# Mutating a nanobody against a Saprospirales rhodanese-like protein

The target, a rhodanese-like domain-containing protein from Saprospirales (possibly a single domain of it): MANKAEQCPVSRWQLLKGLLNNLSPEAFRQVIATQPGITVIDVRTAEEFAANHIDGAINIDYLALDFLDCIEKLDPQRTYLVYCRSGRRSVRAATLMRNGGFKAVYHLDGGYANWDGEIPLSS

The starting nanobody (VHH): QVQLQESGGGLVQAGGSLRLSCAASGTTLSNFVVGWYRQAPGKERELVAGINSSGYTFYADSVKSRFTISRDNAKNTVYLQMNSLKPEDTAVYYCAAVSERDLSKMYWGQGTQVTVSS

Modelled complex:
């Protein structure tokens, strides 16, 4: 049970998430299918990524010390699709990208855990 | 120390309008995400609108098209314009802010009462 005023992490997460462009798994798939070459970023750990991930995704671990360095190498004018396991890391990651001047960042609502089709093996 | 103060609440008839203000002291809101929440008696606090430093906004479905969140960085203030008010909008309204640089802390105002009579 979260504390009301200062210690309510669910309220903060809801606010940050609400300010993102959230896509359902179906919408996420549609964007990937209709925009060849679009960059999908998996912000889970390297171990999680190696076990399974959305086909064609690149891994930039949100919890790694070099996360921001990796993000800074990306072209901020391009469109990015971002996900993690459940949304907790990727809401924060996507928020940081938008704060850093990225023009179009989309978030997978519910994360990889709710990915509702076949999960392709990494290439 | 960051402090948020809401104002602009009151009693208004259905169909009327109010503008709430959230003024900050102890910091500048220019690099903050700001949200408006409301809590009606016996209900959970719910998020109704948010705005980030770039001016991107979102709204809960229940208030979409009727409420407008905006910011005025020169006055260090965020507003909630509430139009076409309904009795179900009656609640205590709170503003809250999260630093975009840190994302770790959320600051809350004390709340302002909005009462919409039929």
């Amino acid at each position: 049970m979260a504390n009301k005023a200062e210690q309510c992490p669910v309220s903060r997460w809801q606010l940050l998430k609400g300010l993102l462009n959230n896509l359902s798994p179906e919408a996420f798939r549609q964007v990937i299918a209709t925009q060849p070459g679009i960059t999908v970023i998996d912000v889970r750990t390297a171990e999680e990524f190696a076990a399974n991930h959305i086909d064609g995704a690149i891994n930039i671990d949100y919890l790694a010390l070099d996360f921001l360095d990796c993000i800074e190498k990306l072209d901020p004018q391009r469109t990015y699709l971002v996900y993690c396991r459940s949304g907790r890391r990727s809401v924060r990651a996507a928020t940081l990208m938008r704060n850093g001047g990225f023009k179009a960042v989309y978030h997978l609502d519910g994360g990889y855990a709710n990915w509702d089709g076949e999960i392709p093996l990494s290439s | 120390q960051v402090q948020l103060q809401e104002s602009g609440g009151g009693l208004v008839q259905a169909g009327g309008s109010l503008r709430l203000s959230c003024a900050a002291s102890g910091t500048t809101l220019s690099n903050f995400v700001v949200g408006w929440y409301r809590q009606a008696p016996g209900k959970e606090r719910e998020l109704v609108a948010g705005i980030n430093s770039s001016g991107y906004t979102f709204y809960a479905d229940s208030v979409k098209s009727r409420f407008t969140i905006s910011r005025d960085n020169a006055k260090n203030t965020v507003y909630l314009q509430m139009n076409s008010l309904k009795p179900e909008d009656t609640a205590v309204y709170y503003c809250a802010a999260v630093s975009e640089r840190d994302l770790s802390k959320m600051y809350w105002g004390q709340g302002t009462q909005v009462t919409v009579s039929s």

The site was mostly helical. One stretch of the target presented Ser11, Arg12 and a hydrophobic patch of Leu15, Leu16 and Leu19; another presented Thr95, Leu96, Arg98 and Asn99. The nanobody met the first with its framework and all three CDR loops, and the second with CDR2 and CDR3. Numbering is sequential along each chain and follows no antibody scheme.

All structures and binding effects here came from calculation rather than experiment. Each mutant was built on and compared with the baseline, the best design up to that point.

## CDR2 and the leucine patch

Asn52Asp put a charge on a CDR2 residue that rested against the target's Leu19. Predicted affinity was essentially unchanged, and the starting design remained the baseline. Asp52 kept that contact and formed a salt bridge with target Arg98, whose benefit may have been offset by the cost of stripping water from the charges.

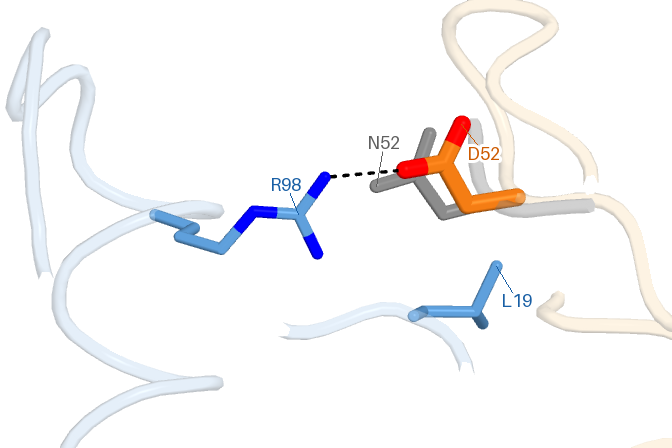
Asn52Asp, with the old side chain in gray, the new one in orange, and target Leu19 and Arg98 in blue. Only one of the repeated predictions is pictured each time, with dashes for its possible hydrogen bonds; the discussion ignores those that don't recur across predictions.

Gly50Val and Ile51Met changed two CDR2 residues that grazed target Leu19, with Gly50 also brushing Leu15. Predicted affinity was far lower, and the mutant could not be placed reliably on the target. A branched side chain at position 50 may have crowded the leucines, although Ile51Met could also have contributed.

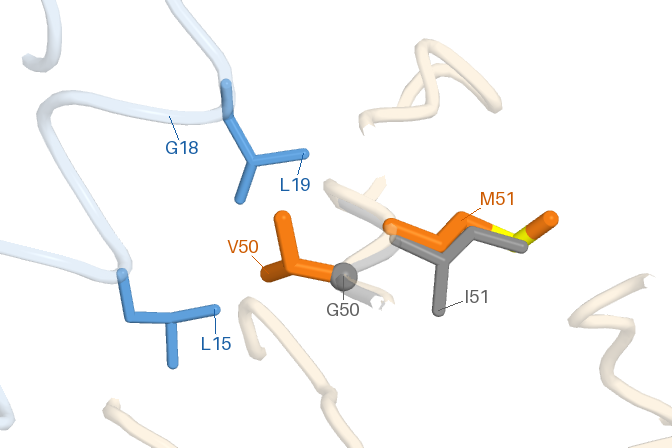
Gly50Val and Ile51Met, overlaid on the baseline pose beside target Leu15, Gly18 and Leu19.

Gly50Phe, again with Ile51Met, offered the same target leucines an aromatic ring. This mutant also had far lower predicted affinity and no well-defined binding mode. Both results suggested a shortage of room at position 50, but the shared methionine left the cause open.

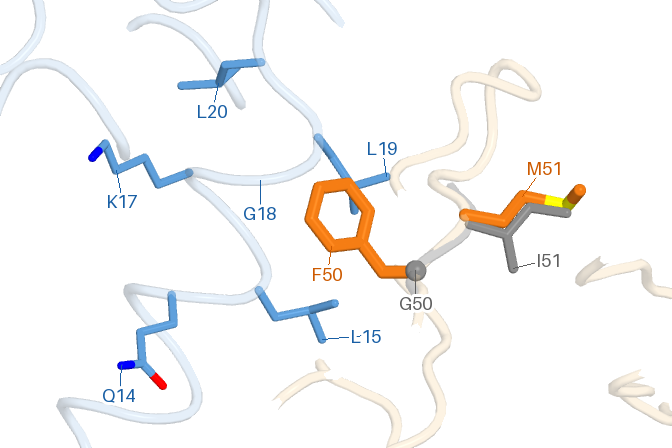
Gly50Phe and Ile51Met on the baseline pose, with target residues including Leu15, Gly18 and Leu19.

## CDR3 and position 35 of CDR1

Glu100Asn and Met106Arg both fell in CDR3. Glu100 lay against target Asn99 and hydrogen-bonded to it through its own backbone, while Met106 touched target Ser11, Arg12 and Leu15. Predicted affinity dropped sharply, and no dependable complex emerged. Arginine at 106 would have brought positive charge near the target's Arg12, a plausible but unisolated cause.

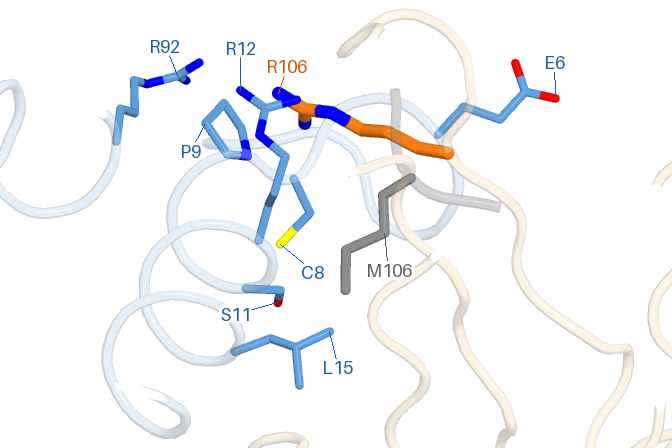
Met106Arg on the baseline pose, with target residues including Ser11, Arg12 and Leu15.

Gly35Tyr enlarged a CDR1 residue that skimmed target Leu15, and Glu100Gln neutralized the side chain beside target Asn99. The pair gave much lower predicted affinity. With the binding geometry unresolved, suspicion fell on the bulky tyrosine, since glutamine is close to glutamate in shape.

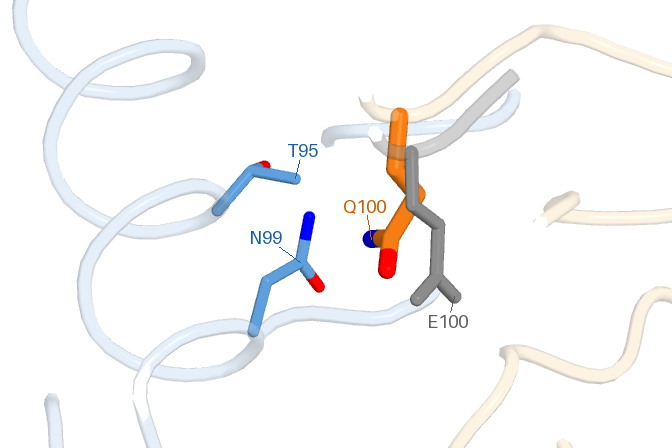
Glu100Gln, superimposed on the baseline pose near target Thr95 and Asn99.

Gly35Ala added just a methyl group near target Leu15. It came with Leu103Asp, at a CDR3 residue that touched target Leu16, Thr95 and Leu96 and whose backbone hydrogen-bonded to Arg12. Predicted affinity was again far lower, with no trustworthy placement. Burying a carboxylate among leucines was probably costly, though the alanine may have hurt too.

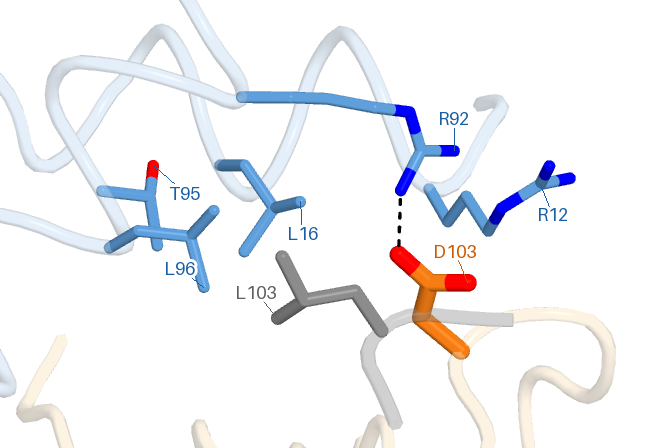
Leu103Asp with target Arg12, Leu16, Arg92, Thr95 and Leu96.

Glu100Leu, on its own, made the residue beside target Asn99 hydrophobic. Predicted affinity was higher, and this mutant became the baseline. Leu100 still lay against Asn99 but without the backbone hydrogen bond, and the nanobody's Leu103 traded contact with target Leu16 for Arg92. The contacts did not clearly explain the gain; leucine may have been cheaper than glutamate to shield from water.

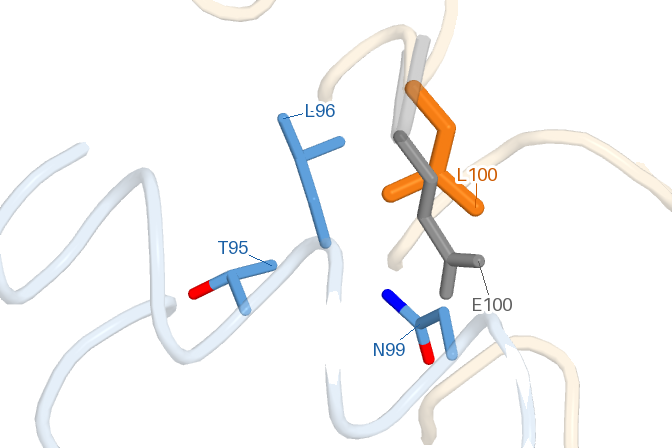
Glu100Leu near target Thr95, Leu96 and Asn99, with the earlier nanobody laid onto the new pose.

Gly35Ile and Ser104Tyr enlarged two small residues: the glycine near target Leu15, and a CDR3 serine whose backbone hydrogen-bonded to target Arg12. Predicted affinity fell far below the new baseline, and the nanobody's position became uncertain. Either side chain might have been too large for its space.

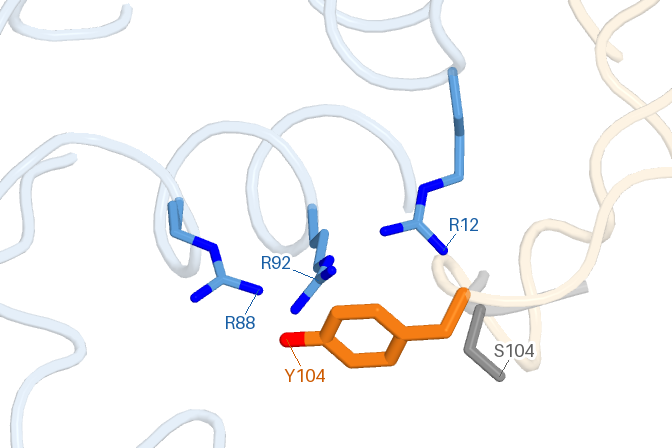
Ser104Tyr on the baseline pose, with target Arg12, Arg88 and Arg92.

## Hydrophobic contacts across the three loops

Tyr56Asn and Leu103Ala shrank two side chains. Tyr56 in CDR2 leaned on target Leu19, while Leu103 touched target Arg92 and Leu96 and retained its backbone bond to Arg12. The result was a much lower predicted affinity. No convincing complex formed, plausibly because nonpolar surface had been removed from two parts of the interface at once.

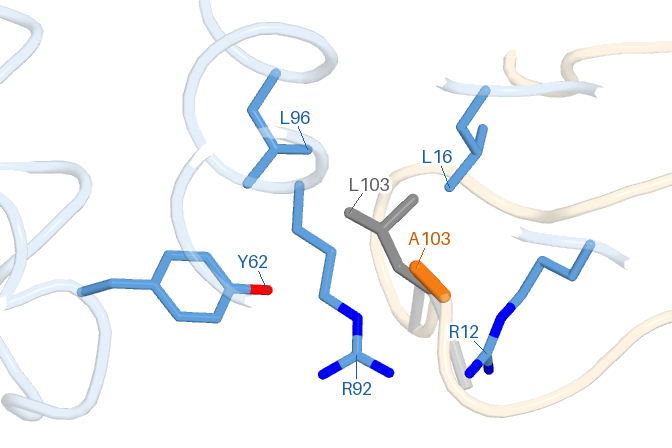
Leu103Ala, overlaid on the baseline pose among target Arg12, Leu16, Tyr62, Arg92 and Leu96.

Phe58Tyr added a hydroxyl to the CDR2 ring covering target Gly18 and Leu19. Predicted affinity stayed about level, so the baseline kept phenylalanine. Tyrosine made the same contacts, suggesting that the hydroxyl was tolerated but found nothing useful to do.

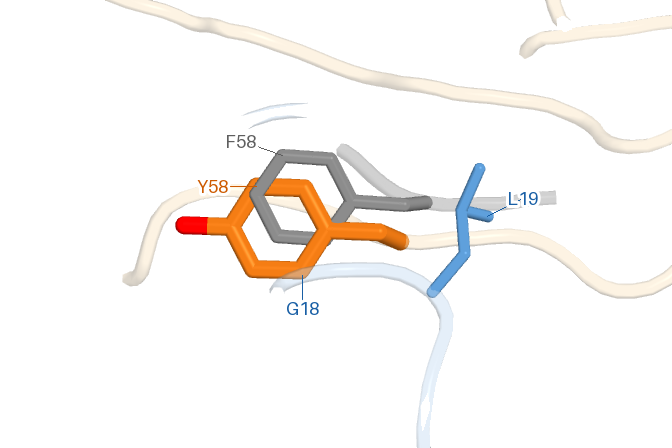
Phe58Tyr beside target Gly18 and Leu19.

Val33Thr swapped a methyl for a hydroxyl on a CDR1 residue nestled against target Leu15, Leu16 and Leu19. It lowered predicted affinity and was not kept. Thr33 held on to Leu15 alone. Because valine and threonine have nearly the same shape, the loss probably reflected a polar group fitting poorly into the leucine patch.

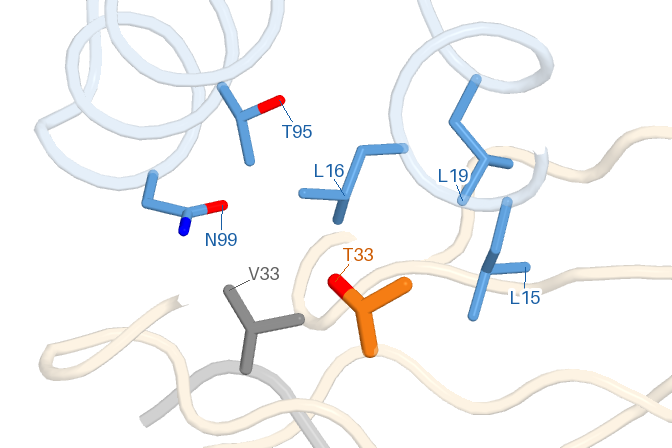
Val33Thr with target Leu15, Leu16, Leu19, Thr95 and Asn99.

Leu103Arg placed a long, positive side chain where leucine had met target Arg92 and Leu96. Predicted affinity was far lower, and no reliable binding mode remained. This single mutation showed that position 103 mattered in itself. Arginine may have been repelled by Arg92, but loss of leucine's nonpolar fit would also account for the aspartate and alanine mutants.

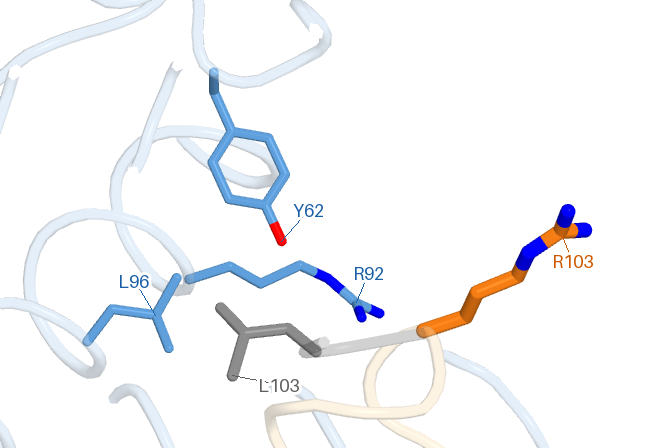
Leu103Arg with target Tyr62, Arg92 and Leu96.

Phe58Leu replaced the ring over target Gly18 and Leu19, and Ser104Asp replaced the serine whose backbone bonded to target Arg12. Together they raised predicted affinity, and both entered the baseline. Leu58 preserved the old contacts, while Asp104 formed salt bridges with target Arg12 and Arg92. In CDR2, Asn52 gained contact with target Asn99, Ser54 hydrogen-bonded to the backbone of target Arg98, and Tyr56 left target Leu19. Charge pairing was an attractive explanation, but neither mutation was tested alone.

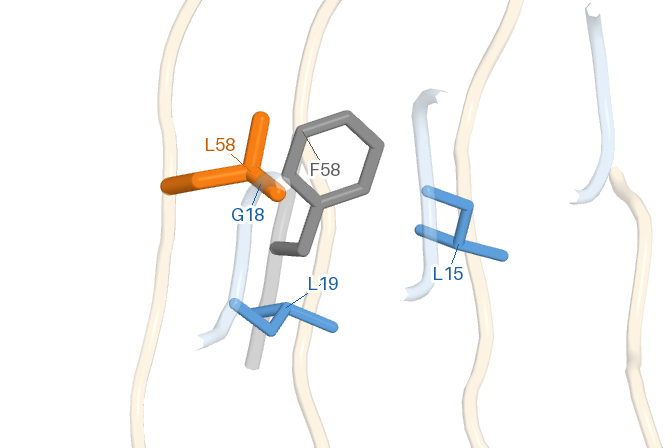
Phe58Leu beside target Leu15, Gly18 and Leu19.

## Around target Arg98, Asn99 and Leu15

Tyr56Lys replaced a ring that now lay against target Arg98. Predicted affinity came out lower, and tyrosine stayed. Lys56 touched target Leu19 and hydrogen-bonded to Asn21 and the Leu20 backbone, but its charge sat close to Arg98. The nanobody also lost the contacts from Asn52 to target Asn99 and from Ser54 to target Arg98. Repulsion and those losses apparently outweighed the new bonds.

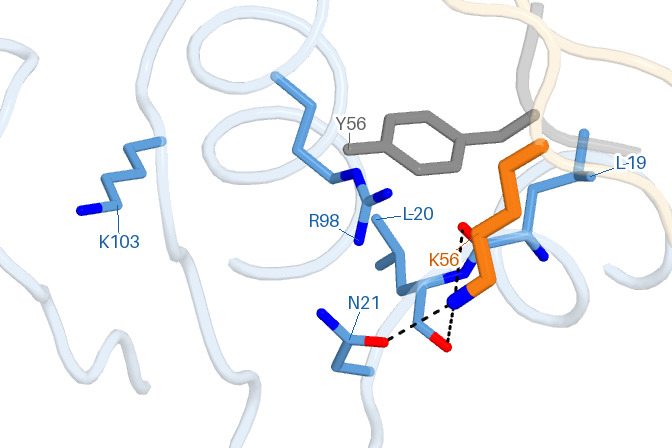
Tyr56Lys with target Leu19, Leu20, Asn21, Arg98 and Lys103.

Gly55Ser altered a CDR2 residue with no consistent target contact, while Leu100Glu restored the original side chain beside target Asn99. A steep fall in predicted affinity followed. Ser55 found no lasting partner, Glu100 still touched Asn99, and the Asp104 backbone gained a bond to target Arg12. However, the nanobody's Asn52 and Ser53 lost their hold on Asn99, as did Ser54 on target Arg98. The result agreed with the earlier preference for leucine at 100, though replacing a flexible glycine may also have strained CDR2.

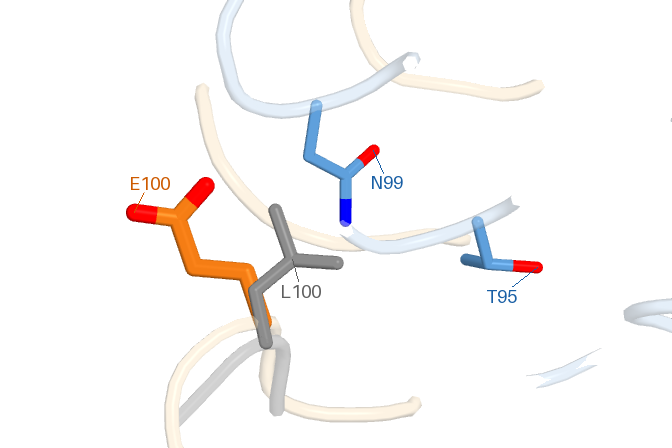
Leu100Glu beside target Thr95 and Asn99.

Asn52Asp returned, this time with Ser54Val. Asn52 had been touching target Asn99, and Ser54 had bonded to the backbone of target Arg98. Predicted affinity was higher, and the pair was carried forward. Both new side chains rested against Asn99, with no salt bridge from Asp52. Since Asn52Asp alone had been neutral, the valine's nonpolar contact may have supplied the gain, but that earlier comparison used a different baseline.

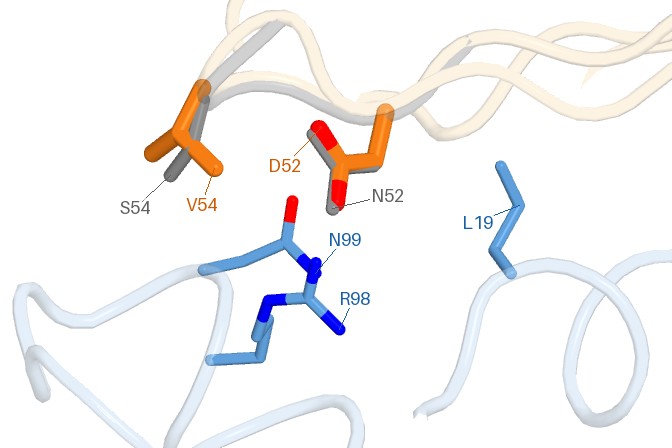
Asn52Asp and Ser54Val with target Leu19, Arg98 and Asn99.

Gly35Met gave a flexible, hydrophobic side chain to the CDR1 residue that skimmed target Leu15. Predicted affinity was far lower, and the mutant had no clear placement. With no accompanying mutation, the loss belonged to position 35. Mutants carrying tyrosine, alanine or isoleucine there had fared similarly, consistent with glycine leaving room for Leu15 or preserving the local fold.

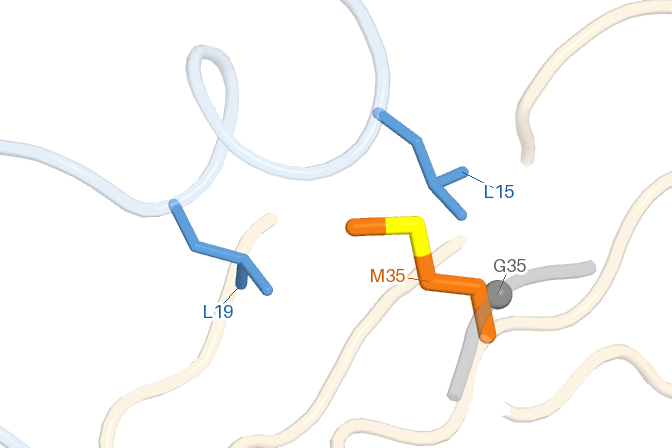
Gly35Met beside target Leu15 and Leu19.

## The whole interface

The best design carried Asn52Asp, Ser54Val, Phe58Leu, Glu100Leu and Ser104Asp. Its predicted affinity was far higher than the starting nanobody's, and its interface was modelled with confidence.

Its sequence: QVQLQESGGGLVQAGGSLRLSCAASGTTLSNFVVGWYRQAPGKERELVAGIDSVGYTLYADSVKSRFTISRDNAKNTVYLQMNSLKPEDTAVYYCAAVSLRDLDKMYWGQGTQVTVSS

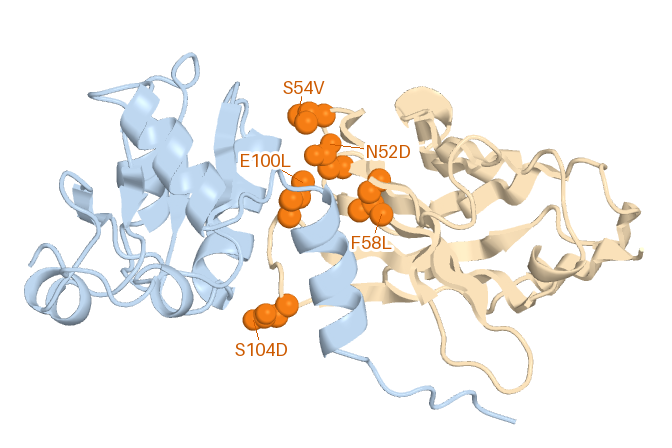
The final complex, with the target in pale blue, the nanobody in pale orange and the mutated side chains as orange spheres.

The predictions favored a binder that covered the target's leucines with well-fitted nonpolar side chains. The clearest cases were Val33, against target Leu15 and Leu16, and Leu103, against target Leu16, Arg92, Thr95 and Leu96. Position 58 was more tolerant, accepting phenylalanine, tyrosine or leucine over target Gly18 and Leu19. The nanobody's Tyr37, Leu47, Val98 and Met106 also lined the helix bearing target Leu15, but none was mutated alone.

Near target Asn99, the predictions preferred leucine to glutamate at 100 and favored Asp52 with Val54, flanking the hydrogen-bonding Ser53. The target's arginines appeared to suit an aromatic or acidic partner: Tyr56 lay against Arg98, and Asp104, which arrived together with Leu58, kept a salt bridge to Arg92.

The changes to avoid, on these predictions, were a polar residue at 33, loss of leucine at 103, and positive charge near the target's arginines, at 56, 103 and possibly 106. Glycine was best left in place at 35 and, less certainly, at 50, where slight contact with the target did not seem to mean room to grow.